The starting design is a 77-residue minibinder that lays two helices against a multi-ubiquitin domain-containing protein from Oceanidesulfovibrio.

The target sequence, which may be a single domain of that protein: MIVRYEPDGDEKVIPKPNTVQQLLNRLDERAGAVLVIREPSRPLDEDKRRLLTPDLHLRSDDIITLRRVTSRG

The starting binder: PSPKEIREAINLIVDLAEEAIEKFEKAKNSGRLSSIPRARAIFLLQNLKSLGLKHPDDPKIKKILARINAALAYLMN

Predicted starting complex, target first:
């Protein structure tokens, strides 16, 4: 699966894990430190970017954008 | 960050927050706001609030934060 980072513009290609939490674990990211955004790829996505929670399962055709959240204070 | 990058970040936060609020309202109005959808909504809205608070003077952010806070008050009561 393709993982994109914003605003950096970096991309990674990794084997698709089952859940968003597993994705974050493989990327060494904390759930509170990044927004996990599903890019629209299906008609039912209605051409809208959507935020995912860590418990959700990833789709075989997902393209995921991570937006870094830097506030941890 | 440049003024353009700041505006793009604000627009993204507002767009994602509007979508999250819309999903919350649909679930509430359809009676499908059980413990798991409630926890998901709280998680998303708290993260979006944290991001929005980085731009406290932006008029779009002020408006969306008010909506986020109202949604969180409902969800956490």
């Amino acid at each position: 699966m393709i993982v994109r980072y914003e605003p950096d513009g970096d991309e990674k290609v990794i084997p698709k894990p089952n859940t968003v939490q597993q994705l974050l674990n493989r990327l060494d990211e904390r759930a509170g430190a990044v927004l996990v955004i599903r890019e629209p790829s299906r008609p039912l996505d209605e051409d809208k970017r959507r935020l995912l929670t860590p418990d959700l399962h990833l789709r075989s055709d997902d393209i995921i954008t991570l937006r870094r959240v830097t506030s941890r204070g | 960050p440049s003024p353009k990058e700041i505006r793009e970040a604000i627009n993204l936060i507002v767009d994602l927050a509007e979508e999250a609020i819309e999903k919350f309202e649909k679930a509430k109005n359809s009676g499908r706001l059980s413990s798991i959808p409630r926890a998901r909504a709280i998680f998303l809205l708290q993260n979006l609030k944290s991001l929005g608070l980085k731009h406290p003077d932006d008029p779009k952010i002020k408006k969306i934060l008010a909506r986020i806070n109202a949604a969180l008050a409902y969800l956490m009561n």

On the binder's first helix, L12 rests against target R67, L16 meets target I37 and L51, and E19 forms a salt bridge with target R50, which also lies near binder K23. The second helix mostly faces loops. Its R40 pairs with target D55, while its F43, L44, L48 and L51 cover a surface that includes target A31, L35, L51, T53, P54 and V69.

Every structure and binding outcome here comes from computer prediction, with nothing measured. Each round changes the best design so far, called the parent, and is judged against it.

What does K54R do on the second helix? It is predicted to be harmful, so the starting design remains the parent. The lysine touches target S71, whereas the arginine variant cannot be placed reliably on the target. Both side chains are positive, and the contacts do not explain the difference.

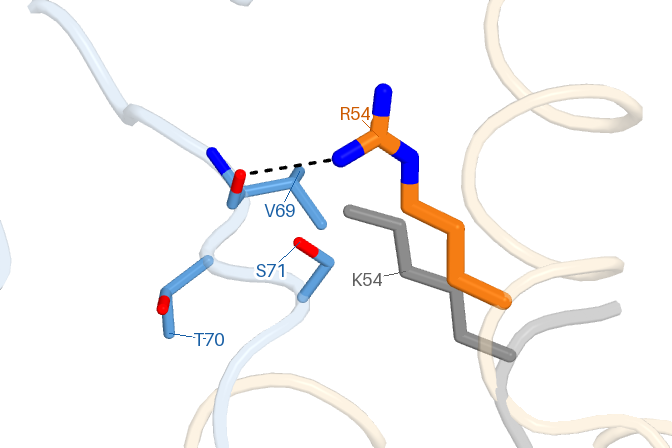
K54R near target V69, T70 and S71, with the old side chain in gray, the new one in orange and target residues in blue. Only one of the repeated predictions is pictured each time, with dashes for its possible hydrogen bonds; only those that persist from model to model count as bonds in the text.

How does E19T fare on the first helix? It brings a large predicted gain and becomes the parent. Threonine gives up the salt bridge to target R50 but still lies against that residue. Elsewhere, binder L16 trades target L51 for R50, binder F43 trades target A31 for T53, and binder R40 reaches target L56. The shorter side chain may let both helices settle more favorably.

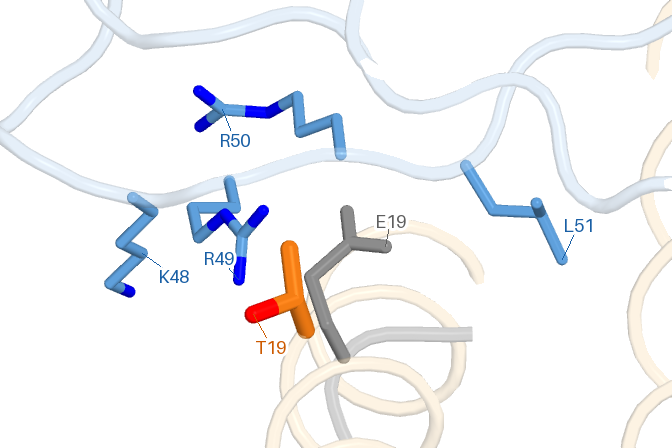
E19T beside target K48, R49, R50 and L51.

What about E5Q/L48K? The pair is a large predicted loss and is dropped. In the parent, E5 only grazes target R67, and L48 sits against target L51. The variant has no dependable binding pose. A charge facing a leucine is a plausible cause, though neither change is tested alone.

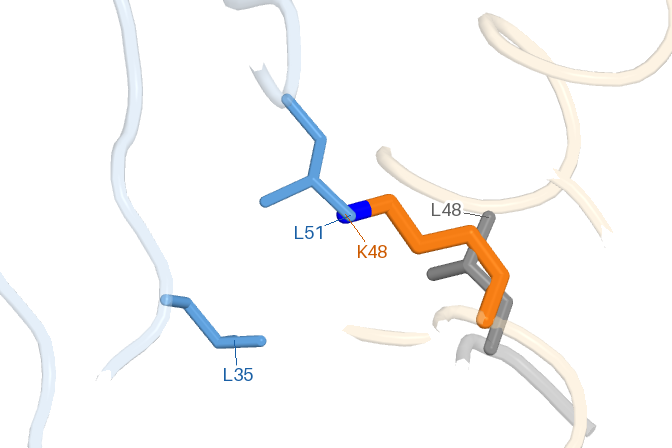
L48K near target L35 and L51, with the variant laid onto the parent's pose.

Where does T19E/L44T lead? To a large predicted loss, leaving the parent in place. Binder T19 had touched target R50, and binder L44 target L51 and T53, but the placement is now uncertain. Restoring glutamate undoes an earlier gain and probably contributes; the share due to T44 is unknown.

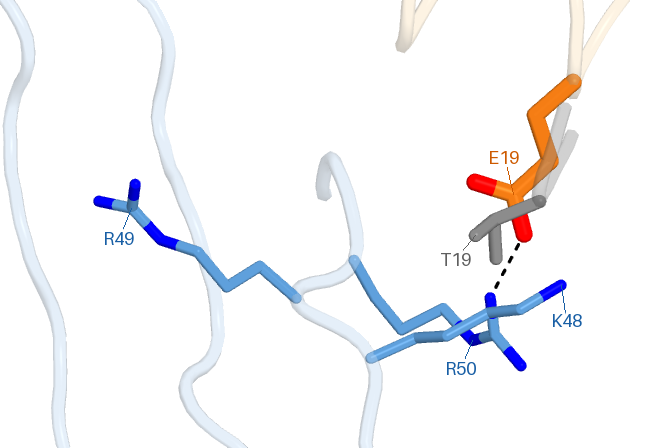
T19E alongside target K48, R49 and R50.

What happens with E22W on the first helix? It is predicted to be harmful and is not kept. The glutamate's salt bridge to target K48 gives way to a ring lying against target E46 and K48, and binder K23 ends up near the similarly positive target R50. This basic stretch of loop seems to prefer an acidic partner here.

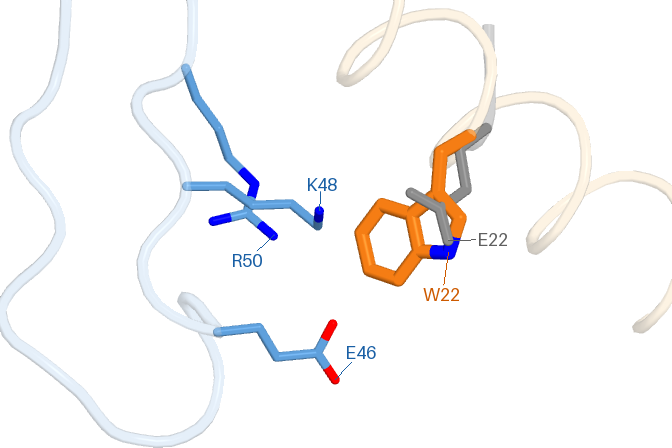
E22W with target E46, K48 and R50.

How does the binder take A9E/R40W? The predicted loss is large, and the parent stands. Binder A9 hardly reaches target R67, but binder R40 lies along target T53 and L56 and pairs with D55. Tryptophan cannot supply that charge pairing, which may be why no convincing complex emerges, although A9E could also matter.

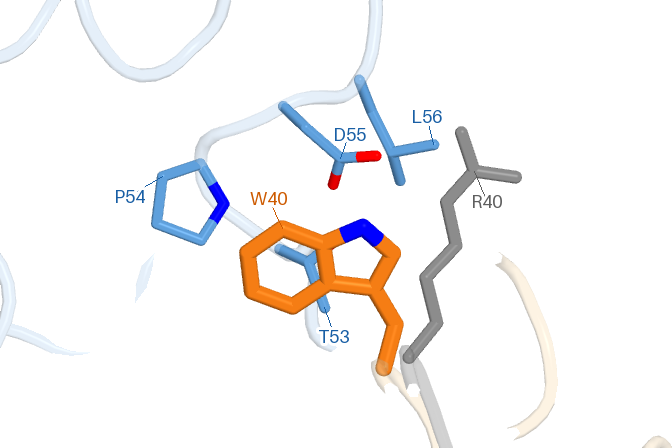
R40W near target T53, P54, D55 and L56, with the variant superimposed on the parent's pose.

And T19K/L48A? This is predicted to be very harmful, and neither change stays. With the pose unresolved, only the parent's contacts offer clues. Lysine would put a positive charge beside target R50, and alanine would remove most of the side chain that meets target L51.

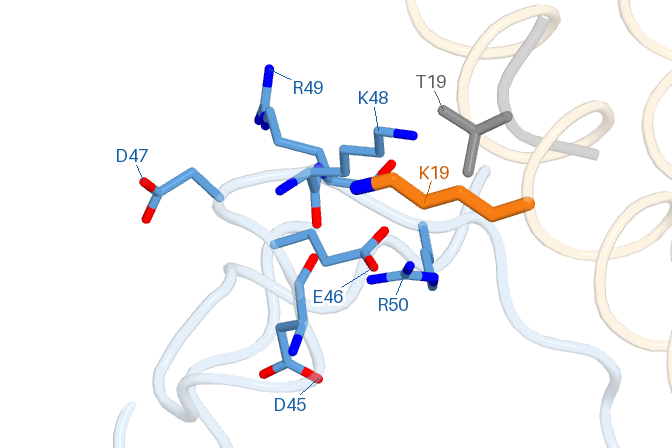
T19K beside the target stretch from D45 to R50, with the variant placed in the parent's pose.

What comes of T19Q/F43H? A large predicted loss rules it out. The parent's T19 touches target R50 and its F43 covers target T53 and P54, while the variant finds no clear placement. Extra length at binder position 19 or a more polar ring at 43 could be responsible.

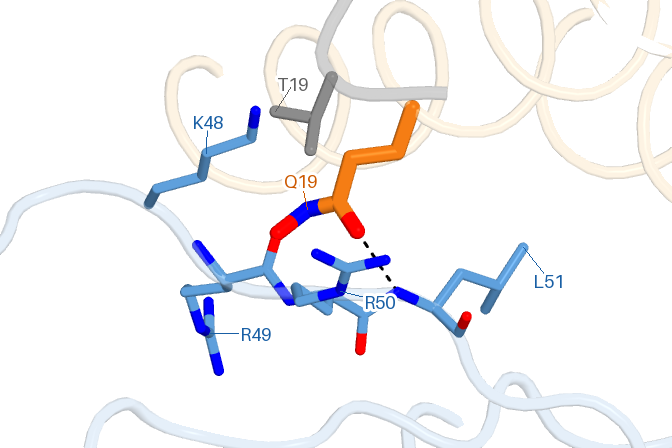
T19Q next to target K48, R49, R50 and L51.

Does E22D/L44E make a difference? It is predicted to be strongly harmful, so the parent is retained. The shorter D22 loses the salt bridge and only brushes target K48. E44 still meets target L51 and T53, but brings a charge to a spot that leucine had filled. Both effects may contribute.

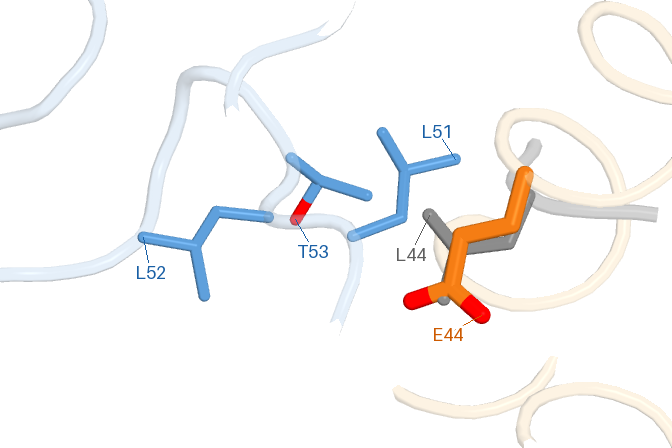
L44E against target L51, L52 and T53.

What does L12R/L51F do, with a change on each helix? It gives a large predicted loss and is set aside. Binder L12 had rested on target I37 and R67, and binder L51 on target L35 and V69. The variant has no trustworthy pose, so repulsion from target R67 and crowding by the phenylalanine remain guesses.

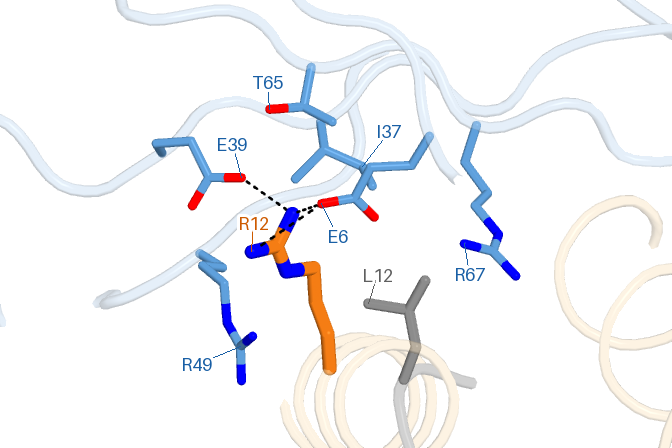
L12R near target E6, I37, E39 and R67, with the variant overlaid on the parent's pose.

How about L51E on its own? It is a large predicted gain and makes a new parent. Glutamate keeps the leucine's contacts with target L35 and V69, while binder L16 regains target L51 and binder L44 adds target L52. Its carbon stem may provide enough packing while the charged tip stays in water. No new salt bridge appears, and the contacts only partly explain the size of the gain.

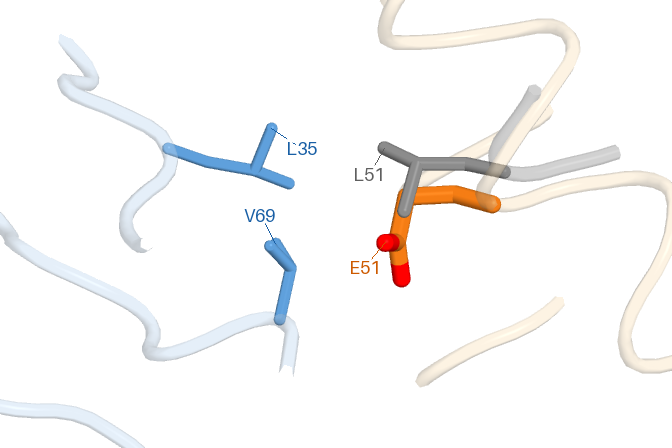
L51E beside target L35 and V69.

What is the effect of F43Y/N47K? The pair is predicted to be helpful, and both changes carry forward. Tyrosine covers target T53 and P54 as phenylalanine did. Binder N47 had no consistent partner, whereas the longer lysine lies on target L35 and hydrogen-bonds to the backbone of target A31 and V34. That reach is an appealing explanation, but this round cannot divide the credit.

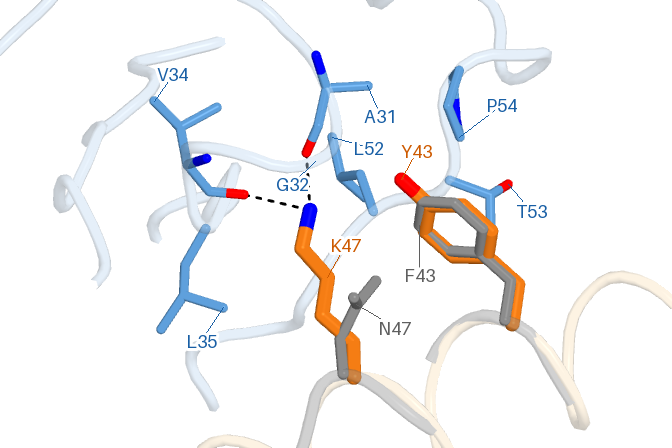
F43Y/N47K with target A31, V34, L35, T53 and P54.

Does L44V matter? It is predicted to be harmless, with no advantage to displace the parent. Valine keeps target L51 but lets go of L52 and T53, and binder E51 slips off target L35. Those particular contacts appear dispensable in this setting.

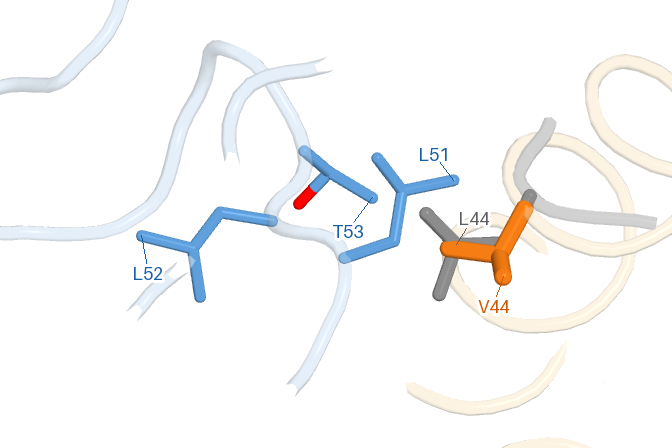
L44V facing target L51, L52 and T53.

What follows from R40M/K47Q? A large predicted loss, so the parent holds. Methionine touches target T53 and D55 but loses both the salt bridge and the contact with target L56. Glutamine keeps target L35 and the backbone bond to V34, giving up the bond to A31. Binder L44 also parts from target L52.

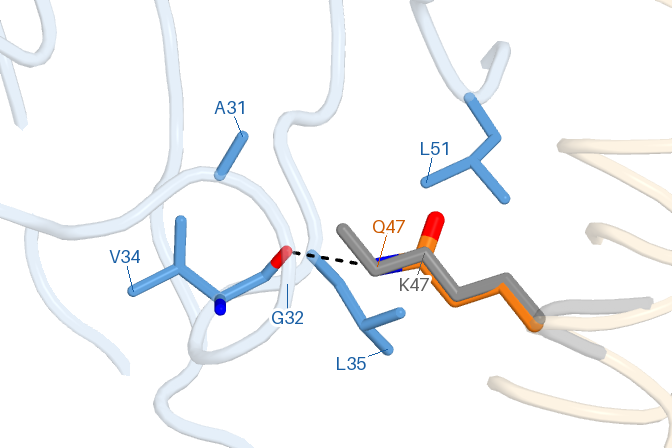
K47Q, from the paired change, near target A31, V34 and L35.

What does K47Q do alone? It is predicted to be neutral, and lysine stays. Glutamine again holds target V34 and L35 without the bond to A31, and binder T19 loses touch with target R50. By comparison, the previous round's loss points to R40M, at least in that pairing, and probably to the missing salt bridge with target D55.

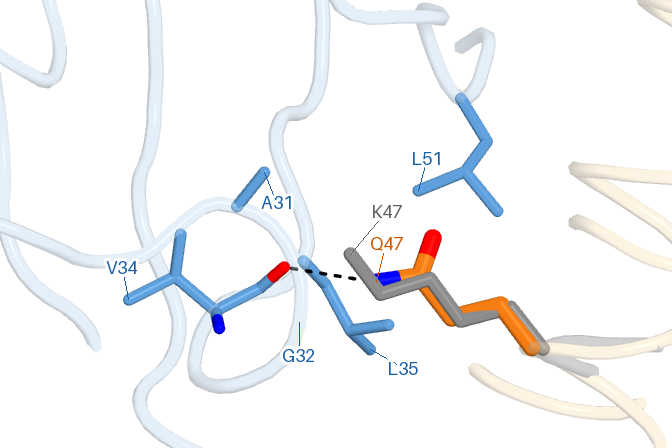
K47Q alone, with target A31, G32, V34 and L35.

How does I36K fare on the second helix? The prediction is essentially unchanged, as is the parent. Isoleucine only skims target D55, and lysine finds no lasting contact. An opposite charge in the neighborhood does not guarantee a salt bridge.

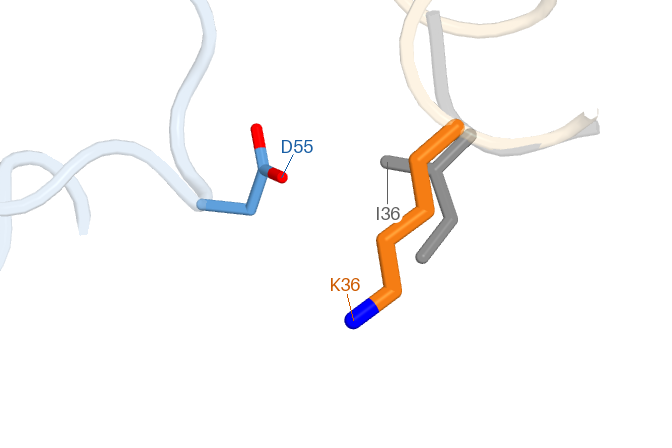
I36K and target D55.

What about L44I/K47L? Together they are predicted to be harmless, though they are not adopted. Isoleucine keeps target L51 and T53 but not L52. Leucine gives up the lysine's backbone bonds and rests on target G32 and L35. Meanwhile binder Y43 gains a hydrogen bond to the backbone of target G32, and binder L16 leaves target L51. These exchanges may roughly cancel.

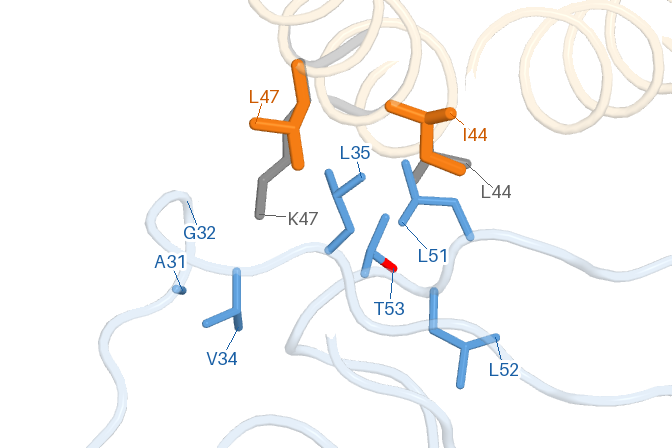
L44I/K47L among target G32, L35, L51 and T53.

Does L44Q shift the balance? It yields neither a predicted gain nor a loss, and leucine remains. Glutamine lies against target L51 and T53 and hydrogen-bonds to the backbone of that L51. The bond may offset its polarity, along with the loss of its contact with target L52 and that of binder E51 with target L35.

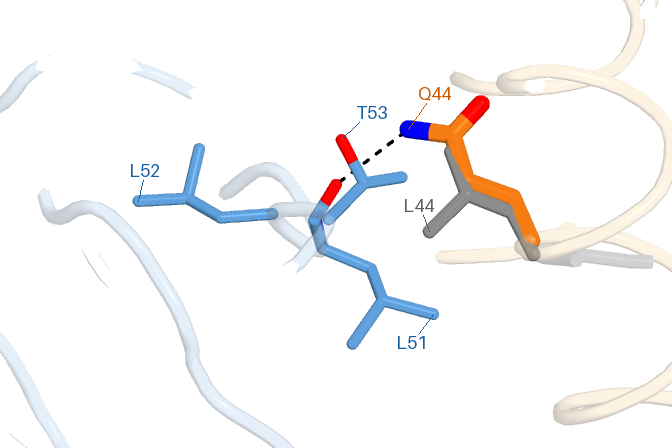
L44Q beside target L51, L52 and T53.

What happens with Y43V? It is predicted to be harmful, so tyrosine is kept. Valine touches target T53 but no longer P54, while binder R40 loses target T53 and binder E51 loses target L35. Aromatic rings often stack well on proline, and this one may help seat the whole helix.

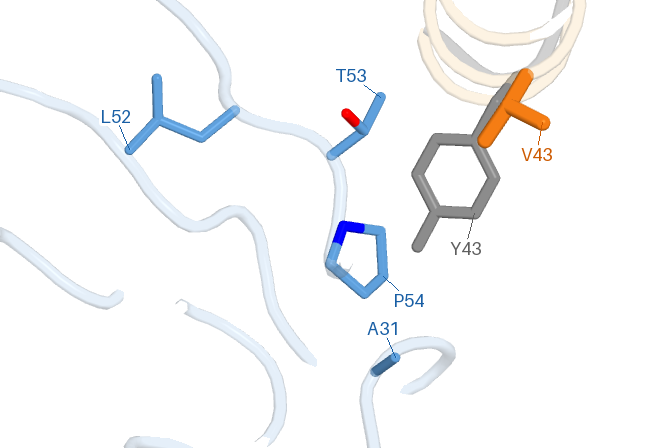
Y43V near target A31, L52, T53 and P54.

The best design of the series carries E19T/F43Y/N47K/L51E, a large predicted gain over the start with a confidently modelled interface.

Its sequence: PSPKEIREAINLIVDLAETAIEKFEKAKNSGRLSSIPRARAIYLLQKLKSEGLKHPDDPKIKKILARINAALAYLMN

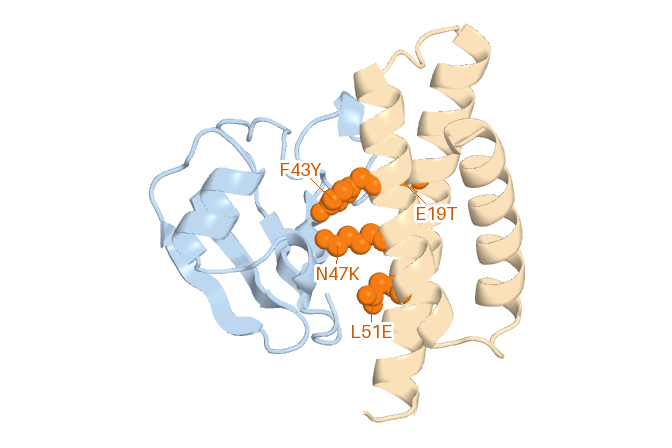
The final complex, with the target in pale blue, the binder in pale orange and the side chains that differ from the start as orange spheres.

For this target, the predictions favor a largely nonpolar center flanked by matched charges. Binder L12, L16, L44 and L48 form that center around target I37 and L51. Position 44 accepts valine, glutamine and, alongside K47L, isoleucine. Variants with threonine or glutamate there, arginine at 12, or lysine or alanine at 48 all show large predicted losses, although each carries a second change.

On the flanks, the predictions favor binder R40 opposite target D55 and binder E22 opposite target K48, and replacing either is best avoided. Salt bridges need judging individually, however: beside target R50, a small, neutral threonine at binder position 19 does far better than glutamate.

Along the second helix, the predicted preference is for an aromatic ring at position 43 over target T53 and P54, and for glutamate over leucine at position 51, beside target L35 and V69. Binder position 47 can meet target L35 with lysine, glutamine or, alongside L44I, leucine. The predictions argue against shrinking the binder's ring at 43 to valine or exchanging its K54 for arginine.